The target is a protease inhibitor from rosids.

Target sequence: MTRNQLGPSQLADPSQLAETLIETKSEGKRSLKVTNCKGKSSWPELIGVKGTVAEATIERENPLVDAIIVLEGTPVTRDFLCDRVRVWVNTDGIVTQIPHIG

Starting nanobody binder, numbered sequentially along the chain: EVQLQASGGGLVQAGGSLRLSCAASGRTFRIKASAWFRQAPGKEREFVTAIRWKTGRTSYTDSVKGRFTISRDNAKNTVYLEMNSLKPEDTAVYYCATLDLYLNDLGDDESEYEYWGQGTQVTVSS

This is the structural model for those sequences.
Amino acid sequence: MTRNQLGPSQLADPSQLAETLIETKSEGKRSLKVTNCKGKSSWPELIGVKGTVAEATIERENPLVDAIIVLEGTPVTRDFLCDRVRVWVNTDGIVTQIPHIG
Amino acid sequence: EVQLQASGGGLVQAGGSLRLSCAASGRTFRIKASAWFRQAPGKEREFVTAIRWKTGRTSYTDSVKGRFTISRDNAKNTVYLEMNSLKPEDTAVYYCATLDLYLNDLGDDESEYEYWGQGTQVTVSS
Repeated sequence: MTRNQLGPSQLADPSQLAETLIETKSEGKRSLKVTNCKGKSSWPELIGVKGTVAEATIERENPLVDAIIVLEGTPVTRDFLCDRVRVWVNTDGIVTQIPHIG
Repeated sequence: EVQLQASGGGLVQAGGSLRLSCAASGRTFRIKASAWFRQAPGKEREFVTAIRWKTGRTSYTDSVKGRFTISRDNAKNTVYLEMNSLKPEDTAVYYCATLDLYLNDLGDDESEYEYWGQGTQVTVSS
């Protein structure tokens, strides 16, 4: 059984915290101010870079994540993981969205 | 090139256990994930389980959750499949496979896997 970062607390889970911040702006900020994922979490400089280069750069700069190249339009799960960076690419393999942990 | 050697199959009674091994050699530094697929006679090959080498994250097809465990020993470039509570429906040739670049974050699409072992037979009798 894969028991991952989804396990012990609904609101302490990184996936739940991200959704809660988006959906519950009016709620208490203290319960939404929990721990962040470790290391660099966003790569705005990689837009327009080849996906394979971006993947390598991300994994070098944050050794705690897997960078996953995903073609735009591919259905993906709506969860949040601290050890995943999706690298969205167009049909030419070029990064089209800012890669970030999630 | 990556070469994969799967082993550990055999005949076991229902309810029994087996441990499969998949040893990788060659350019193993490129491996991002390993998976087990299986093919019963007359059926399409199906995803069983996968593990990411860097993070250790695993995924399982529903029919094996709670019974099968994938693990890795990166120092030995080897992936294992512990199979418990085996059922006759688990009878199949089990193939290990590796990929070096994800094109989908689920890891369950066999077309993403570049290197394949020759398979090892698992037979579960009632």

Nothing here has been measured: all structures and effects on binding are computed predictions.

Q: The first mutant changes binder Lys32 to Thr in CDR1 and Arg57 to Asn in CDR2. Neither has known contacts, since the starting design cannot be placed reliably on the target. For predicted binding, is this an upgrade or a downgrade?

A: A downgrade. The mutant has no dependable pose either, so contacts cannot explain the result. The starting design remains the template, the best design so far, on which the next mutant is built.

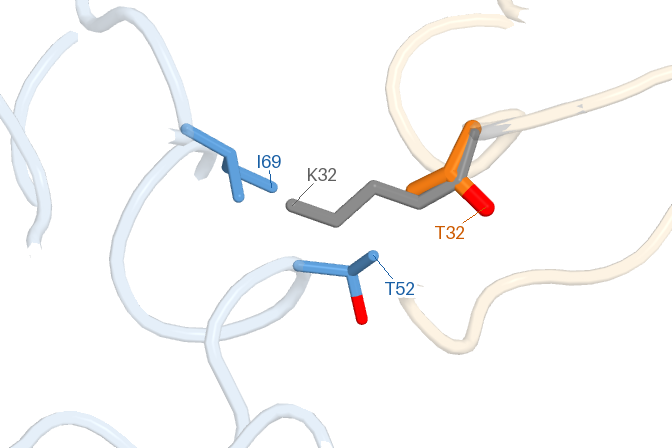
Lys32 to Thr near target Thr52 and Ile69, with the old binder laid onto the new pose, the old side chain gray, the new one orange and target residues blue. Each close-up shows one of several predicted models, with close polar atoms joined by dashes; only those that persist from model to model count as bonds in the text.

Q: Binder Tyr102 goes to Arg and Leu106 to Lys, both in CDR3 and both without known contacts. Is predicted binding up, down or flat?

A: Up, by a large margin, and this becomes the template. A credible pose appears, with Arg102 grazing target Ile69 and Lys106 making no lasting contact. Added positive charge may suit the target's acidic surface, but these sparse contacts do not explain the gain.

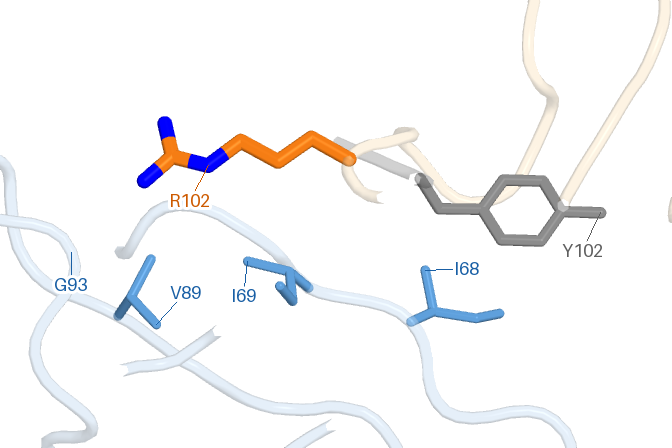
Tyr102 to Arg, with target Ile68, Ile69, Val89 and Gly93.

Q: Binder Ala33 in CDR1 has no regular target partner, and Arg102 grazes target Ile69. True or false: Ala33 to Val with Arg102 back to Tyr boosts predicted affinity.

A: False; it falls sharply, and the template stays. Neither new residue holds a contact, and binder Leu101 loses its packing against Thr52 and Glu55 in the target's helix. This hints that arginine helps position CDR3, though Val33 could also be responsible.

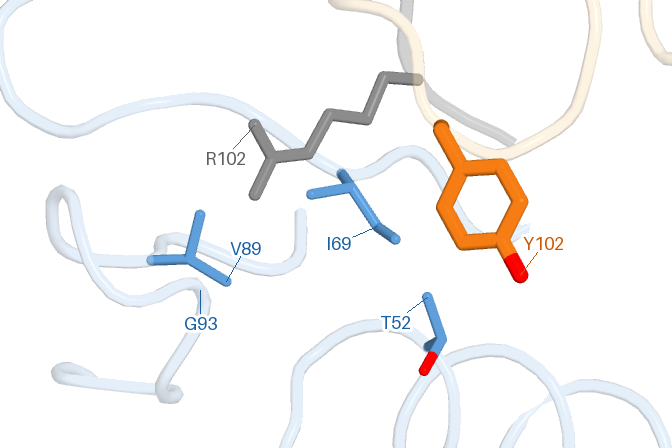
Arg102 to Tyr, with target Thr52, Ile69, Val89 and Gly93.

Q: Binder Thr55 in CDR2 rests against target Asp66 and Asp83. Asp105 in CDR3 lies against target Val76, hydrogen-bonds to the Thr77 backbone and forms a salt bridge with Arg86. What would you expect Thr55 to Arg with Asp105 to Tyr to do to binding?

A: Probably weaken it greatly, so neither is kept. The pose becomes uncertain. Arginine might seem a match for the target's aspartates, but tyrosine removes the charge that pairs with Arg86, and the two effects cannot be separated.

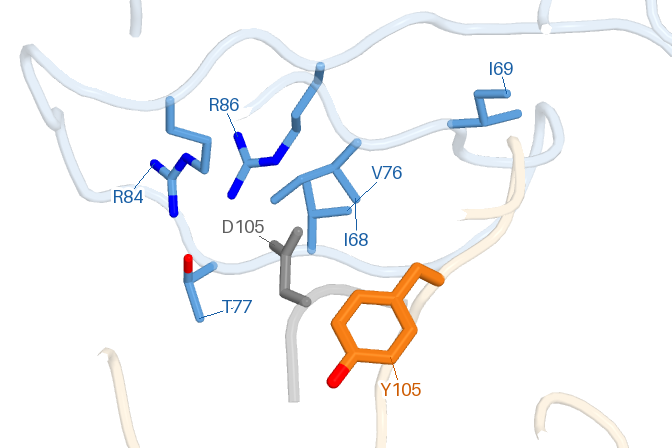
Asp105 to Tyr, laid onto the earlier design's pose, with target Val76, Thr77, Arg84 and Arg86.

Q: Binder Lys32 forms salt bridges with target Glu55, Glu59 and Asp66, while Asp105 meets target Val76, Thr77 and Arg86. Is Lys32 to Arg with Asp105 to Met a predicted upgrade or downgrade?

A: A large downgrade, with no reliable pose, and the template stands. Arginine preserves the charge at position 32, whereas methionine cannot form a salt bridge, making position 105 the likelier cause.

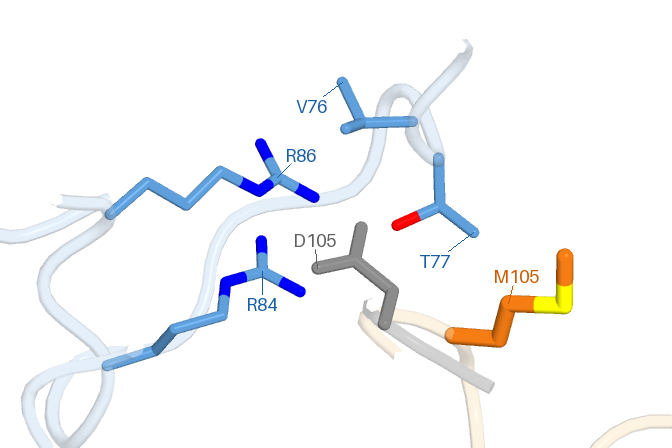
Asp105 to Met, with target Val76, Thr77, Arg84 and Arg86.

Q: Binder Arg57 lies against target Leu81 and pairs with Asp83 in the same loop. Leu103 in CDR3 just brushes the target strand at Ile68, Ile69 and Val70. After Arg57 to Phe and Leu103 to Val, is modelled binding up, down or flat?

A: Far down, and both are dropped. The mutant cannot be placed with confidence. Phenylalanine gives up the charge pairing and valine shortens an already marginal reach, so either could contribute.

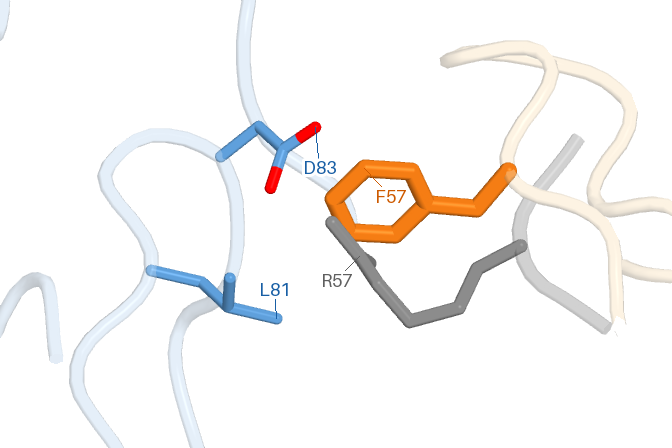
Arg57 to Phe, with target Leu81 and Asp83.

Q: True or false: changing only binder Arg57 to Glu, where it meets target Leu81 and Asp83, raises predicted affinity.

A: False; it drops steeply, the pose is no longer reliable, and the template keeps Arg57. Here the loss belongs to one position. Glutamate probably replaces attraction to Asp83 with repulsion, and the earlier neutral replacements also fit a need for positive charge.

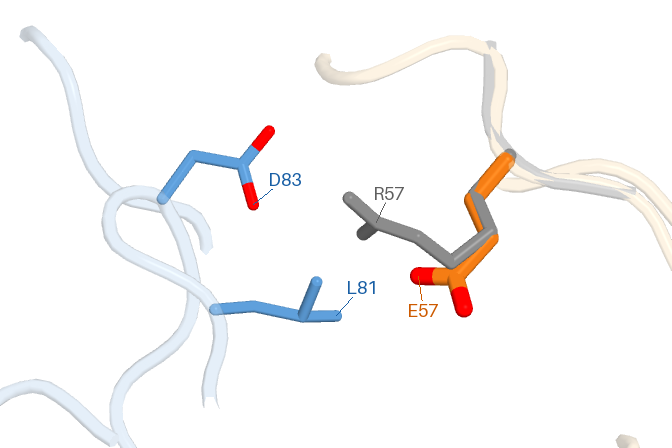
Arg57 to Glu, laid onto the earlier design's pose, with target Leu81 and Asp83.

Q: Binder Leu103 brushes target Ile68 through Val70, and Asp105 engages target Val76, Thr77 and Arg86. What should Leu103 to Ala with Asp105 to Asn do to binding?

A: Probably weaken it a great deal, so the template is unchanged. No trustworthy pose emerges. Asparagine keeps aspartate's shape without its charge, suggesting that shape is not enough, but alanine also removes nonpolar surface beside the strand.

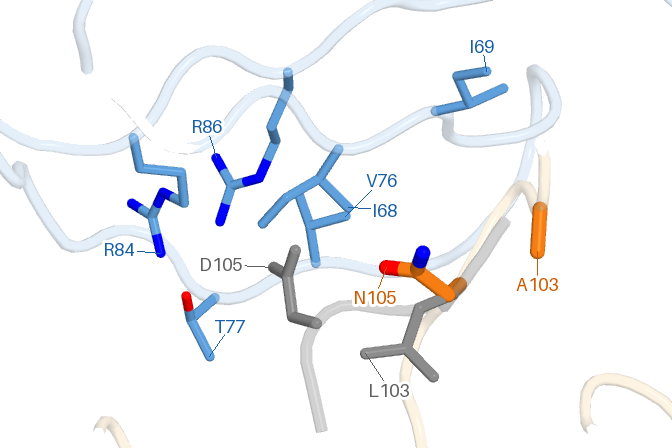
Asp105 to Asn and Leu103 to Ala, laid onto the earlier design's pose, with target Ile68, Ile69, Thr77 and Arg86.

Q: Binder Arg52 in CDR2 forms a salt bridge with target Asp66 and leans on Ile68. Is Arg52 to Phe alone a predicted upgrade or downgrade?

A: A severe downgrade that leaves the pose unresolved, so Arg52 stays. Arginine offers a charged tip for Asp66 and a nonpolar stem for Ile68. A ring can supply only nonpolar contact, which apparently does not suffice.

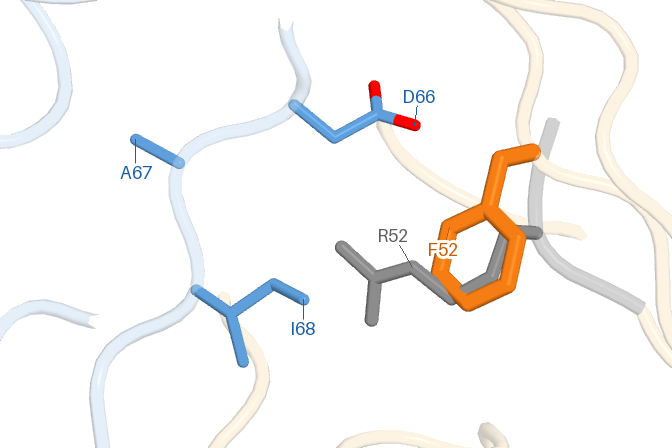
Arg52 to Phe, with target Asp66, Ala67 and Ile68.

Q: In CDR3, binder Leu103 skims target Ile68 through Val70, and Glu112 has no persistent contact. After Leu103 to Phe and Glu112 to Leu, is computed binding up, down or flat?

A: Strongly up, and both enter the template. Phe103 settles against target Ile68, and its backbone hydrogen-bonds to that of Ile69. Leu112 stays clear of the target. The gain comes even though binder Lys32 loses target Glu59 and Asp66, and binder Arg52 loses Ile68. The larger ring plausibly seats CDR3 along the hydrophobic strand, although removing the charge of Glu112 may help too.

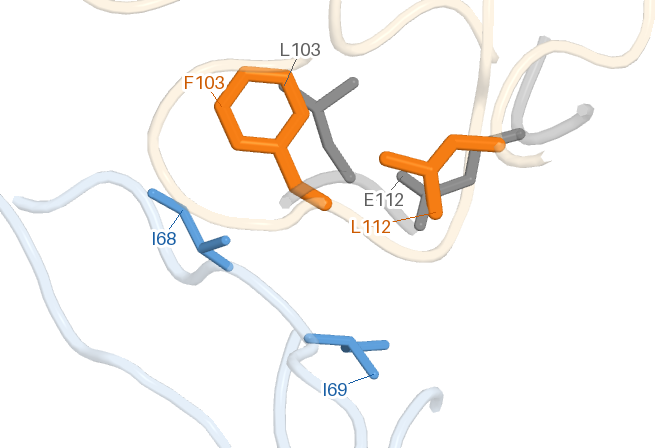
Leu103 to Phe and Glu112 to Leu, with target Ile68 and Ile69.

Q: Binder Thr55 sits against target Asp66 and Asp83. True or false: Thr55 to Leu improves predicted affinity.

A: True; it rises clearly, and Leu55 joins the template. Leucine keeps those neighbours and also reaches target Val65, which binder Lys54 gives up, while binder Arg52 regains target Ile68. A longer nonpolar side chain seems to fill this spot better, despite the acidic surroundings.

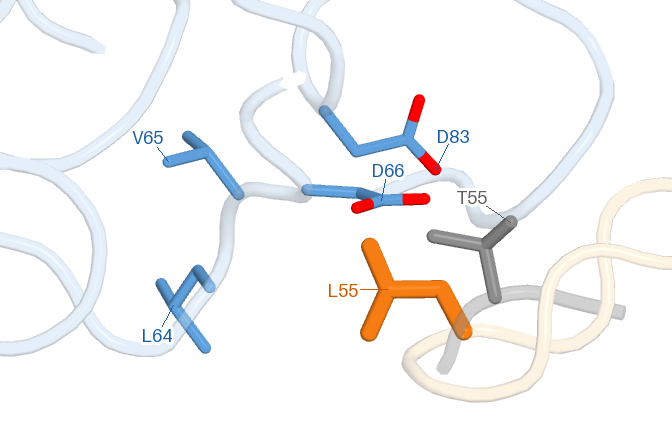
Thr55 to Leu, with target Leu64, Val65, Asp66 and Asp83.

Q: Binder Leu55 contacts target Val65, Asp66 and Asp83, while Leu101 in CDR3 lightly touches target Thr52 and Ile69. What would you expect from Leu55 to Ile with Leu101 to Phe?

A: Probably much weaker binding, so the template holds. Phe101 presses more fully against Thr52 and Ile69, but Ile55 keeps only the aspartates, ceding Val65 to binder Lys54. Binder Lys106 also loses its contact with target Thr77. Isoleucine, branched near the backbone like threonine, may lack the reach, or the new ring may nudge CDR3 out of place.

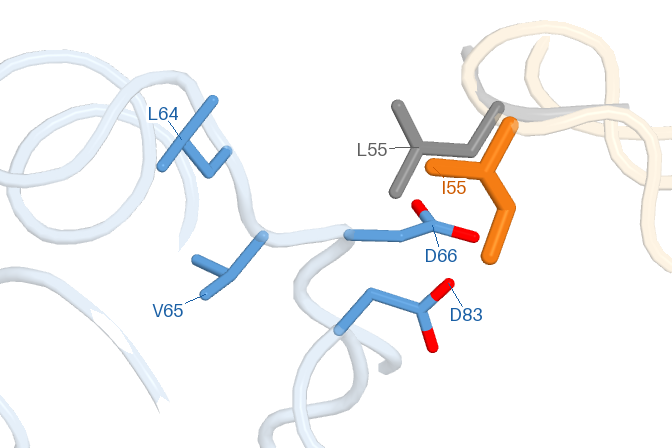
Leu55 to Ile, with target Leu64, Val65, Asp66 and Asp83.

Q: Binder Leu55 goes to Tyr on its own, beside target Val65, Asp66 and Asp83. Is that a predicted upgrade or downgrade?

A: A large downgrade, without a dependable pose, and leucine is retained. The rigid aromatic side chain is probably too bulky for a space that accepts threonine and favors leucine.

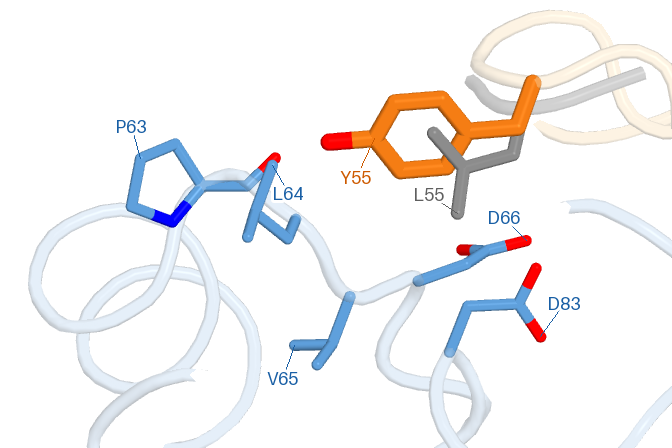
Leu55 to Tyr, laid onto the earlier design's pose, with target Val65, Asp66 and Asp83.

Q: Binder Phe29 in CDR1 makes no sustained contact. Asp105 now rests on target Val76, hydrogen-bonds to the backbone and side chain of Thr77, and pairs with Arg84 and Arg86. After Phe29 to Ser and Asp105 to Gly, is predicted binding up, down or flat?

A: Down heavily, and neither carries forward. Neither new residue engages the target, while binder Arg52 loses target Ile68 and binder Lys106 loses target Thr77. The vanished aspartate network is the likeliest cause, though Phe29 might support the shape of CDR1.

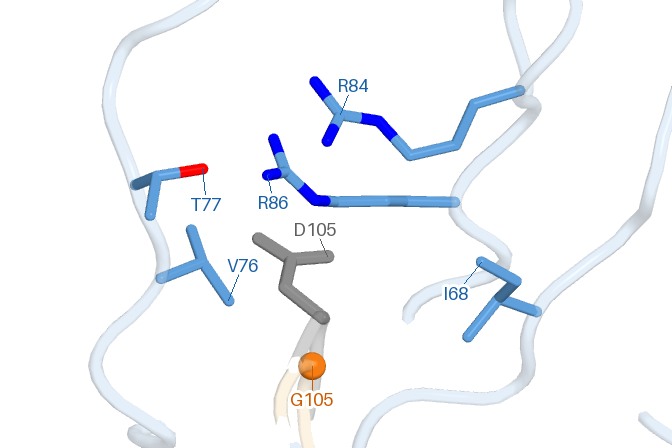
Asp105 to Gly, with target Val76, Thr77, Arg84 and Arg86.

Q: Binder Asn104 in CDR3 grazes target Thr74 and Pro75, and Asp105 engages target Val76, Thr77, Arg84 and Arg86. True or false: Asn104 to His with Asp105 to Ala boosts predicted affinity.

A: False; it falls a long way, and the template stays. The pose shifts: His104 takes over the backbone hydrogen bond to target Ile69 from Phe103, and Ala105 only brushes Thr74 and Pro75. Binder Phe103 moves from target Ile68 to Leu71, which binder Arg102 leaves, and binder Lys32 regains target Glu59. CDR3 appears to slip along the strand, perhaps because its acidic anchor is gone.

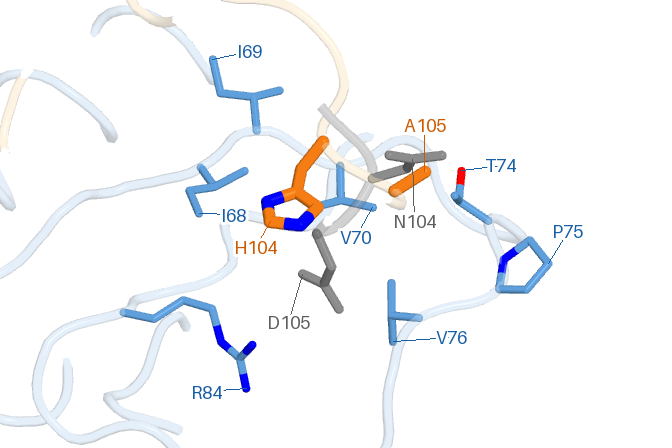
Asp105 to Ala and Asn104 to His, with target Ile69, Thr74, Pro75 and Arg84.

Q: Binder Arg52 pairs with target Asp66 and leans on Ile68, while Arg102 now rests on target Leu71. What should Arg52 to Met with Arg102 to Met do to binding?

A: Probably weaken it greatly, so both arginines remain. Met52 touches Asp66 without a salt bridge, and Met102 lies against Ile68 with a backbone hydrogen bond to Ile69. Binder Phe103 trades Ile68 for Ile69, Lys54 loses its packing on target Glu59, and Asp105 loses target Arg84. Binder Lys32 gains target Glu59 and the Ala67 backbone, apparently without compensating. Lost charge at position 52 fits the earlier phenylalanine result, but Met102 may share responsibility.

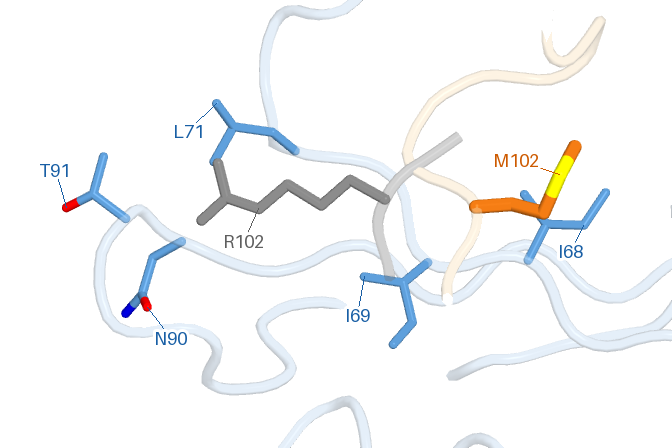
Arg102 to Met, with target Ile68, Ile69 and Leu71.

The best design overall carries Thr55 to Leu, Tyr102 to Arg, Leu103 to Phe, Leu106 to Lys and Glu112 to Leu. Its interface is modelled confidently, and its predicted binding is far better than at the start.

Final sequence: EVQLQASGGGLVQAGGSLRLSCAASGRTFRIKASAWFRQAPGKEREFVTAIRWKLGRTSYTDSVKGRFTISRDNAKNTVYLEMNSLKPEDTAVYYCATLDLRFNDKGDDESLYEYWGQGTQVTVSS

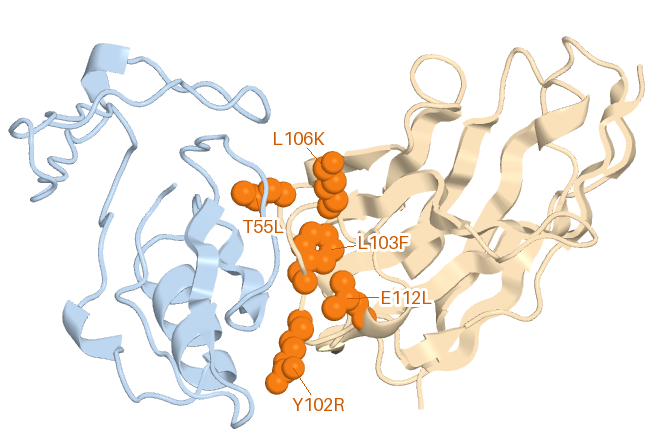
The whole final complex, with the target pale blue, the binder pale orange and side chains that differ from the start as orange spheres.

Against this target, the predictions favor positive binder side chains facing the acidic residues: Arg52 at target Asp66, Arg57 at Asp83, Lys32 at Glu55 and Lys54 at Glu59. Single substitutions support the two arginines, while the case for these lysines rests mainly on contacts. Binder position 55 does best with leucine, a medium-sized nonpolar residue that reaches target Val65.

In CDR3, the predictions favor a large hydrophobic residue, Phe103, on target Ile68, with its backbone bonded to Ile69. Binder Arg102 and Lys106 flank it, resting on target Leu71 and Thr77. Position 105 appears to need a negative charge for target Arg84 and Arg86: every replacement of the aspartate fares much worse, though each comes with a second substitution.

The predictions argue against removing the charge at binder positions 52, 57 or 105, placing a bulky ring at 55, and probably shrinking 103. They also give little reward for new contacts that come with CDR3 slipping along the target's strand.